Student: The target is a Dabb family protein from an Acidimicrobiia bacterium, with this sequence: MIRHCVLFKWNDEVDDAKRAAFLEGLAELLETHEAVRSYAHGADAAINAGNHDYAVTVDFDDEAGFVSYRDDAGHQAFIASRVRPILAERAAVQFEY

The starting antibody Fv, numbered sequentially along its heavy (H:) and light (L:) chains, is: VH: EVKLEESGGGLVQPGGSMKLSCVASRFELEIYLMNWVRQSPEKGLEWVAQIRDKLLKYATHYAESVKGRFTISRDDSKSSVYLQMNNLRAEDTGIYYCTGPAFINWGQGTLVTVSA VL: DIVMTQAAPSVPVTPGESVSISCRSSKSLVDSRGLNELYWFLQRPGQSPQLLIYRASDRFSGVPDRFSGSGSGTAFTLRISRVEAEDVGVYYCMQALELPYTFGAGTKLELK

Structure prediction before any mutation:
């Protein structure tokens, strides 16, 4: 299994409407892509100061599933329209488990 | 805003060489595949070459018409993709665009003219 | 190589009318997930191509809803309702099922 983990830090252009658009697009992508086995995501719970703003985890059977998801036109359109305009920082890791 | 900027085009004689560059800004080029696409009045739009990212070991693919003459490469530290073109022919004349995954982002193009 | 055919090299239109542009492929464009790997682009005069539709029917962000794509397998249609002057240009279909990616010859939308 491959777990893909992404952390987002939003920029100054973010607002409630753009957060809602991000959440709509994310939900559609994660629920419809055939390679996605499971996922979890959420806003930072404000437990520690200085954290990133939003986290996404997505599970795949293998590396090929992850590549299929990453290169997918729906994923690329989502990133271009709903993520990049509000993104300040991104960090990611993929690990086997 | 994502921006792709091609450069390096110009006039060249048949049999000559030329190197095109594409610089990406506000785009995570290092984790994505990139393409070159060219356009001419005679042949329209024509995919030329693709380079994959590090995860896929920078694998390259070429249109048959350019295989052995053109080399696509990338320098992720400079957010750049290149097209080395050797042994140029009149039919290589056209506007060359670099494009990102899913053909969402296109540069403005750079004109290559191969003429005696 | 997959041959992409746009039978009409140009289509004249009056602003406010609707128009359809056809594209056919020499091979089914359905991938292993059941998705059609067919893309539509608009190239306005003096500009680079811009993505309109991906996967046969999915409209790219910022593209007006008067643009819609349909079709499956080997036959595809781009429909433009209520054509505006800014819709003038050349429309290309492209397959992305397999390398080499291939484009149709284009259909020029012209105002009468």
């Amino acid at each position: 299994m491959i777990r893909h983990c992404v952390l987002f830090k939003w920029n100054d252009e973010v607002d409630d409407a753009k957060r809602a658009a991000f959440l709509e697009g994310l939900a559609e992508l994660l629920e419809t892509h055939e390679a996605v086995r499971s996922y979890a995501h959420g806003a930072d719970a404000a437990i520690n100061a200085g954290n990133h703003d939003y986290a996404v985890t997505v599970d795949f059977d293998d590396e090929a599933g992850f590549v299929s998801y990453r290169d997918d036109a729906g994923h690329q359109a989502f990133i271009a329209s709903r993520v990049r305009p509000i993104l300040a920082e991104r960090a990611a890791v993929q690990f086997e488990y | 805003e994502v921006k792709l900027e091609e450069s390096g085009g110009g006039l060249v004689q048949p049999g000559g060489s030329m190197k095109l560059s594409c610089v990406a800004s506000r785009f995570e080029l290092e984790i994505y595949l990139m393409n070159w696409v060219r356009q001419s009045p005679e042949k329209g739009l024509e995919w030329v070459a693709q380079i994959r990212d590090k995860l896929l070991k920078y694998a390259t693919h070429y249109a048959e018409s350019v295989k052995g003459r053109f080399t696509i490469s990338r320098d992720d530290s400079k957010s750049s993709v290149y097209l080395q073109m050797n042994n140029l022919r009149a039919e290589d004349t056209g506007i060359y665009y670099c494009t990102g995954p899913a053909f969402i982002n296109w540069g403005q193009g750079t004109l290559v003219t191969v003429s005696a | 190589d997959i041959v992409m055919t746009q039978a009409a090299p140009s289509v004249p239109v009056t602003p406010g009318e609707s128009v359809s542009i056809s594209c056919r492929s020499s091979k089914s464009l359905v991938d292993s997930r059941g998705l059609n790997e067919l893309y539509w682009f608009l190239q306005r005069p003096g500009q680079s191509p811009q993505l309109l539709i991906y996967r046969a029917s999915d409209r790219f962000s910022g593209v007006p809803d008067r643009f819609s794509g349909s079709g499956s397998g080997t036959a595809f249609t781009l429909r433009i309702s209520r054509v505006e002057a800014e819709d003038v240009g050349v429309y290309y279909c492209m397959q992305a099922l397999e390398l080499p990616y291939t484009f149709g010859a284009g259909t020029k939308l012209e105002l009468k």

Tutor: All structures and binding changes here are computational predictions, unconfirmed by measurement.

Student: Should H:A102P + L:D31R bind worse than the starting design, our first template?

Tutor: Yes, it is predicted to bind far worse. H:Ala102 rests against target Ala73 and Gln76, while L:Asp31 has no stable partner. The candidate yields no reliable pose, so contacts cannot tell us which change is responsible.

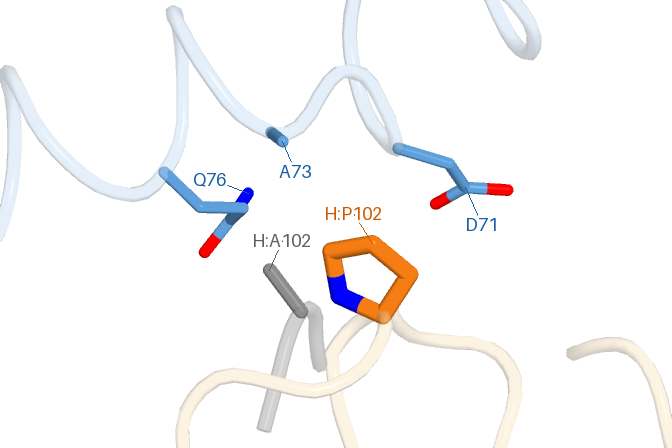
H:A102P beside target Asp71, Ala73 and Gln76, with the old side chain gray, the new one orange and target residues blue. Throughout, dashed lines are the polar contacts of just the one model drawn; the text goes by what most predictions agree on, which may be fewer bonds.

Student: What happens to affinity with H:R52I + H:A102S?

Tutor: Predicted affinity falls sharply, again without a trustworthy pose. H:Arg52 forms a salt bridge with target Asp71, which isoleucine cannot do, and serine puts a hydroxyl beside target Ala73. Either might hurt.

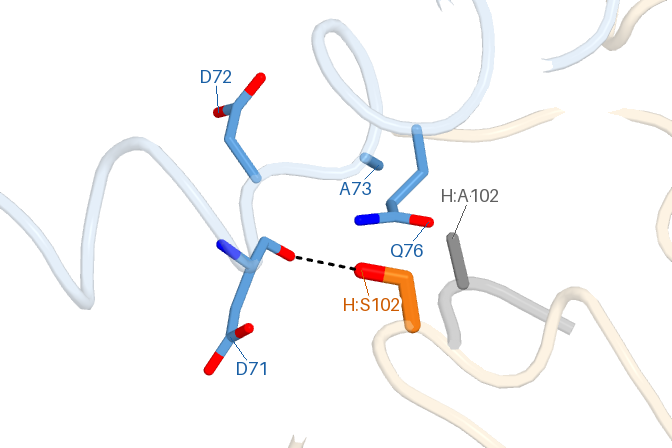
H:A102S near target Asp71, Asp72, Ala73 and Gln76.

Student: Gain, loss or no change from H:R52H + L:S61T?

Tutor: A predicted loss. L:Thr61 keeps serine's contact with target Ser81 and adds a hydrogen bond, but the shorter, mostly neutral H:His52 loses the bridge to target Asp71. That bridge probably outweighs both the new bond and the relief of repulsion from target Arg70.

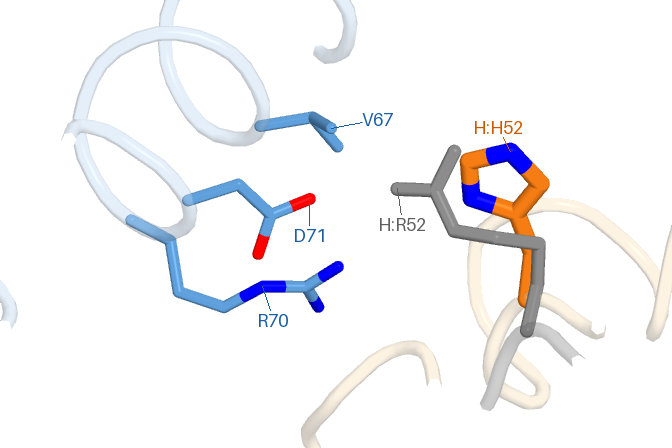
H:R52H near target Val67, Arg70 and Asp71.

Student: If the binder carried H:E30D + L:R33K + L:D58S, would binding get stronger?

Tutor: No, it is expected to stay about the same. L:Lys33 takes over arginine's packing against target Glu34 and its salt bridge to Asp72, so either positive side chain seems to serve. The other positions make no lasting contact before or after.

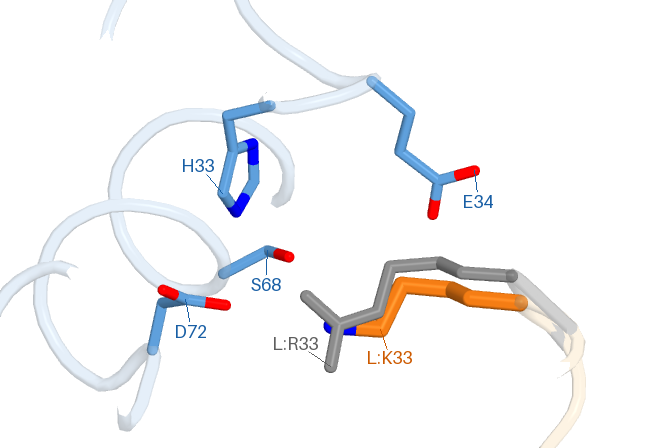
L:R33K near target His33, Glu34 and Asp72.

Student: Is binding lost with H:Y32H + H:L33Y + L:Y39F?

Tutor: No, the prediction is a gain, and this becomes the template. H:Tyr33 lies against target Asp71, where leucine had no steady contact. H:His32 only grazes target Gln76, which tyrosine packed against, and L:Phe39 brushes target Ala73 as its predecessor did. The new ring at H:33 may help, but the changes share the credit.

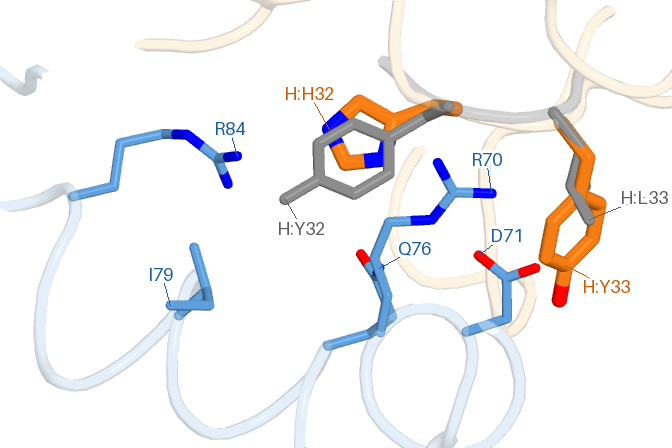
H:Y32H + H:L33Y near target Arg70, Asp71, Gln76 and Arg84.

Student: Should H:L55A + H:A102P bind worse than this new template?

Tutor: Yes, worse in the prediction. H:Leu55 covers target Glu63, Phe66 and Val67, a largely hydrophobic helix surface that alanine hardly reaches. H:Pro102 still meets target Ala73 and adds Gln76, so the missing leucine bulk is the likelier cause.

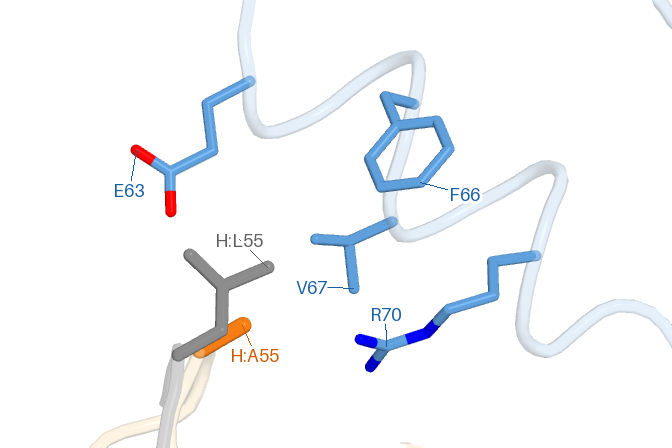
H:L55A near target Glu63, Phe66, Val67 and Arg70.

Student: How does affinity respond to H:R26V + H:E28L + L:S32L?

Tutor: Computed affinity falls. H:26 skims target Arg84 either way, while the leucines lose the faint contacts of H:Glu28 with target Arg84 and Arg90 and of L:Ser32 with target Glu34. Greasy residues may suit this charged rim poorly, though such weak contacts explain little.

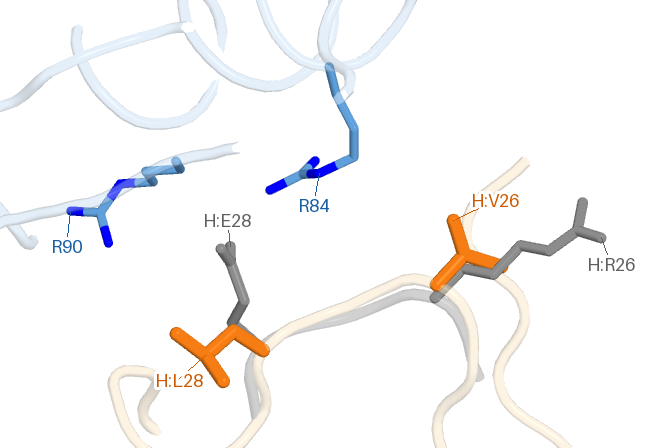
H:E28L + H:R26V near target Arg84 and Arg90.

Student: Is H:F27G + L:F60W a gain, a loss or neither?

Tutor: A large predicted loss, with no dependable pose. L:Phe60 sits on target Ala77 and Ala80, where tryptophan may be too big. H:Phe27 only brushes target Arg84, but glycine could loosen its loop. Both explanations are conjecture.

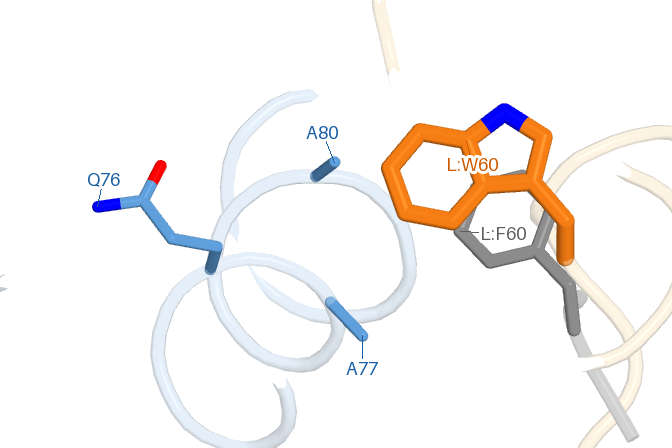
L:F60W near target Gln76, Ala77 and Ala80.

Student: Would H:R26M + H:D53P strengthen binding?

Tutor: No, it should weaken greatly, and the modelled pose is unreliable. H:Arg26 is marginal at the interface, whereas H:Asp53 forms a salt bridge with target Arg70. Proline removes that charge and constrains the backbone, making it the stronger suspect.

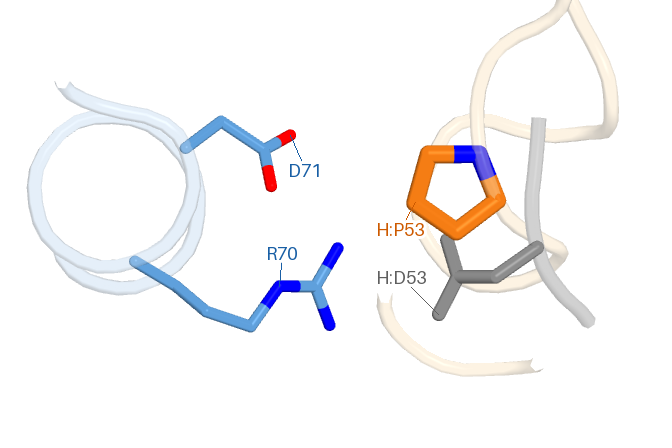
H:D53P near target Arg70 and Asp71.

Student: Does H:Y33E + H:R52K cost binding?

Tutor: Yes, predicted binding declines. H:Tyr33 and H:Arg52 both engage target Asp71, and neither replacement holds a contact. Lysine keeps the charge but perhaps lacks arginine's reach and geometry, while glutamate is a poor partner for aspartate.

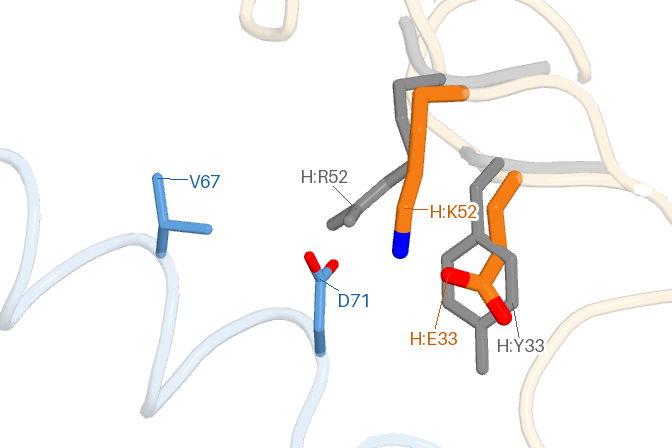
H:R52K + H:Y33E near target Val67 and Asp71.

Student: Should H:Y33E + H:L55Q + L:S32R fall behind the template?

Tutor: Yes, far behind in predicted binding. L:Arg32 turns a faint contact with target Glu34 into a salt bridge. However, H:Glu33 replaces packing on target Asp71 with a like charge, and polar H:Gln55 gives up leucine's firm contact around target Phe66. Those costs apparently dominate.

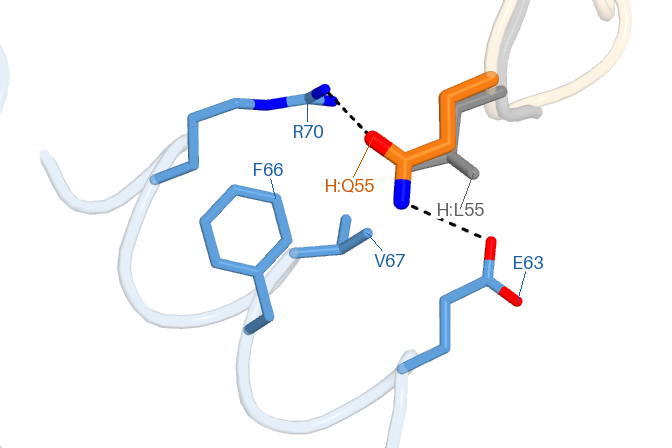
H:L55Q near target Glu63, Phe66, Val67 and Arg70.

Student: What does H:H32L + H:Y33K do to affinity?

Tutor: It lowers the predicted affinity. H:Leu32 trades histidine's light contacts for packing on target Arg70. H:Lys33 lies against target Asp71, as tyrosine did, without forming a salt bridge. The contacts don't explain the loss.

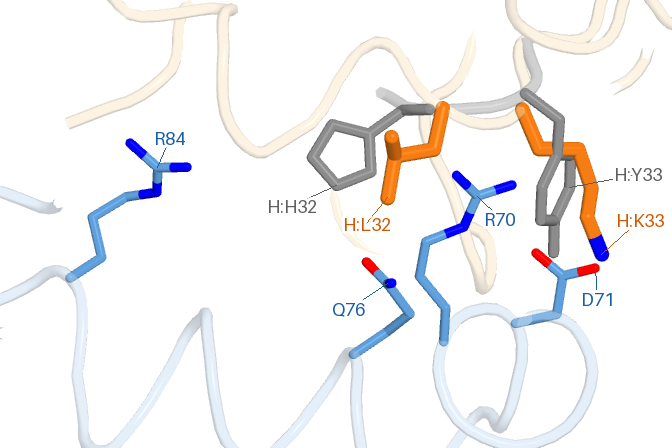
H:H32L + H:Y33K near target Arg70, Asp71, Gln76 and Arg84.

Student: Gain, loss or no change from H:R26P + H:F27I + L:Y54H?

Tutor: A large computed loss. L:Tyr54 spans target Ala73 and Ala77, but the smaller histidine keeps only Ala77. The heavy-chain changes lose their glancing contacts with target Arg84, although H:His32 gains a hydrogen bond to target Arg70. Reduced helix coverage or a disturbed heavy-chain loop could be responsible.

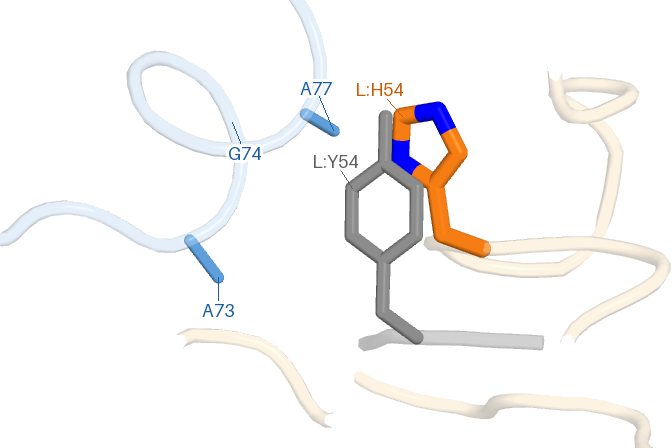
L:Y54H near target Ala73, Gly74 and Ala77.

Student: Would binding be stronger with H:R26W + H:I104Y + L:S61H?

Tutor: No, it is predicted to be much weaker. H:Ile104 fits against target Gln76, Ala77 and Ala80; tyrosine keeps only Ala80 and hydrogen-bonds to Arg84. L:His61 adds a hydrogen bond to target Ser81's backbone and contact with Pro85, while H:26 stays peripheral. L:Tyr54 also loses target Ala73, so the bulkier residues may spoil the close fit despite their new bonds.

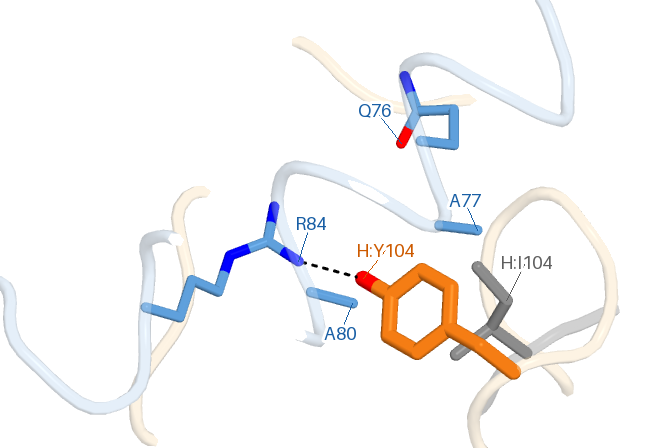
H:I104Y near target Gln76, Ala77, Ala80 and Arg84.

Student: Is binding lost with L:D31R + L:R33K?

Tutor: No, predicted binding improves, and this becomes the template. Where aspartate had no stable partner, L:Arg31 bridges to target Glu34 and Asp72, and L:Lys33 gives up arginine's contacts with them. Swapping a negative charge for a positive one plausibly suits this acidic patch. Yet L:D31R fared very badly alongside H:A102P in the starting design, so context appears to matter.

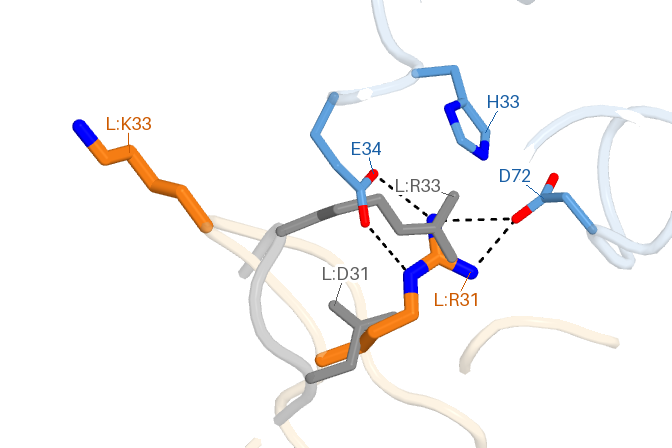
L:R33K + L:D31R near target His33, Glu34 and Asp72, with the old binder overlaid on the new pose.

Student: Should H:L29F + H:E30D + H:Y33L bind worse than that template?

Tutor: No, about the same in the prediction. H:29 and H:30 stay out of steady contact, and H:Leu33 only skims target Asp71, where tyrosine packed. H:Ile31 gains a backbone hydrogen bond to target Arg70, which may compensate, but the tyrosine looks less than essential. The template stays.

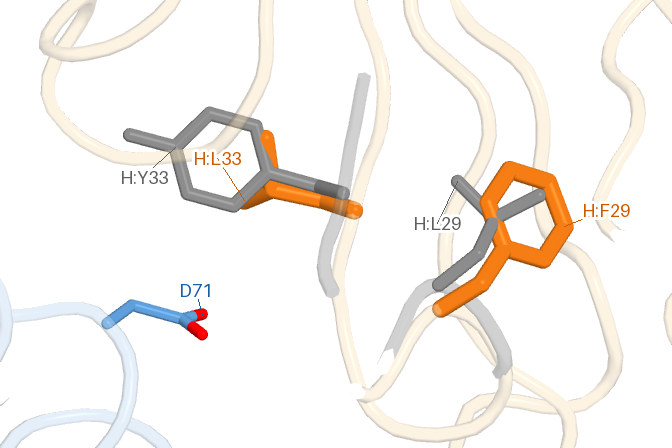
H:Y33L + H:L29F near target Asp71.

Student: What happens to affinity with H:E30D + H:P101N?

Tutor: Predicted affinity drops steeply. H:Asn101 keeps proline's contact with target Gln76 and adds a hydrogen bond, and the previously unengaged H:30 bridges to target Arg84. But the pose shifts, and H:Val2 and H:Glu28 lose their hold on that arginine. Since H:E30D appeared in candidates that held steady, losing proline's rigidity is the likelier cause.

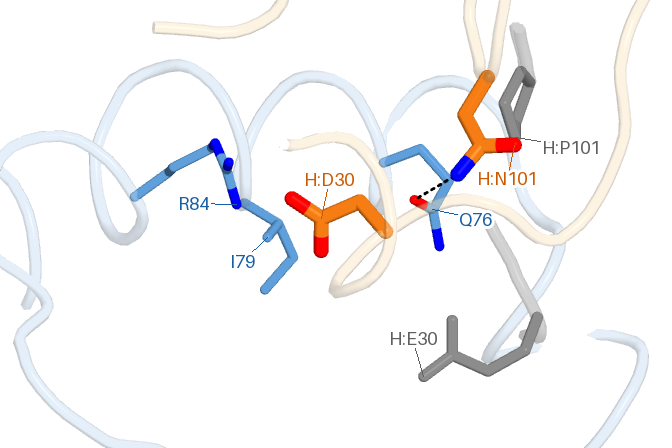
H:P101N + H:E30D near target Gln76, Ile79 and Arg84.

Student: Which design comes out best overall?

Tutor: The one carrying H:Y32H + H:L33Y + L:Y39F and L:D31R + L:R33K. It is predicted to bind far better than the start, with moderate confidence in its interface: VH: EVKLEESGGGLVQPGGSMKLSCVASRFELEIHYMNWVRQSPEKGLEWVAQIRDKLLKYATHYAESVKGRFTISRDDSKSSVYLQMNNLRAEDTGIYYCTGPAFINWGQGTLVTVSA VL: DIVMTQAAPSVPVTPGESVSISCRSSKSLVRSKGLNELFWFLQRPGQSPQLLIYRASDRFSGVPDRFSGSGSGTAFTLRISRVEAEDVGVYYCMQALELPYTFGAGTKLELK

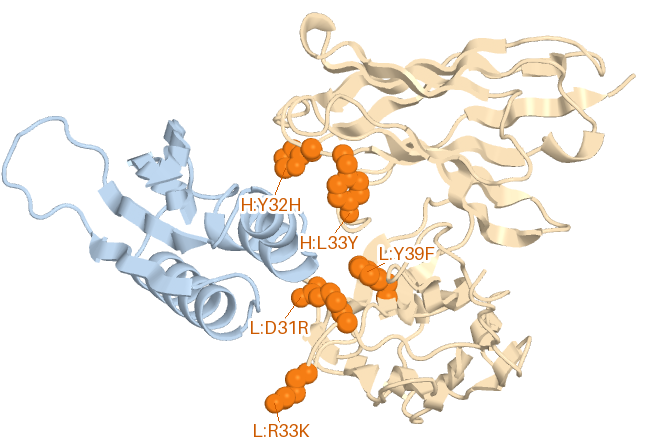
The final complex, with the target pale blue, the binder pale orange and side chains that differ from the start as orange spheres.

Student: So what does this target want from a binder?

Tutor: The predictions favor matched charges around close nonpolar packing. H:Arg52 pairs with target Asp71, H:Asp53 with Arg70, H:Glu28 with Arg84, L:Arg31 with Glu34 and Asp72, and L:Arg55 with Asp72. Beside target Asp71, they favor an uncharged H:33, with tyrosine retained and leucine tolerated.

For packing, they favor H:Leu55 and H:Leu56 on target Phe66 and Val67. The target helix surface from Ala73 to Ala80 suits H:Pro101, H:Ala102 and H:Ile104, with aromatic cover from L:Tyr54 and L:Phe60.

They argue against replacing H:Arg52, even with lysine, making H:55 small or polar, enlarging H:104 or L:60, and adding or removing loop prolines. These changes always came with others, so each warning is an inference. Several candidates also gained hydrogen bonds or salt bridges and still fared worse, so the predictions favor new contacts only when the existing fit survives.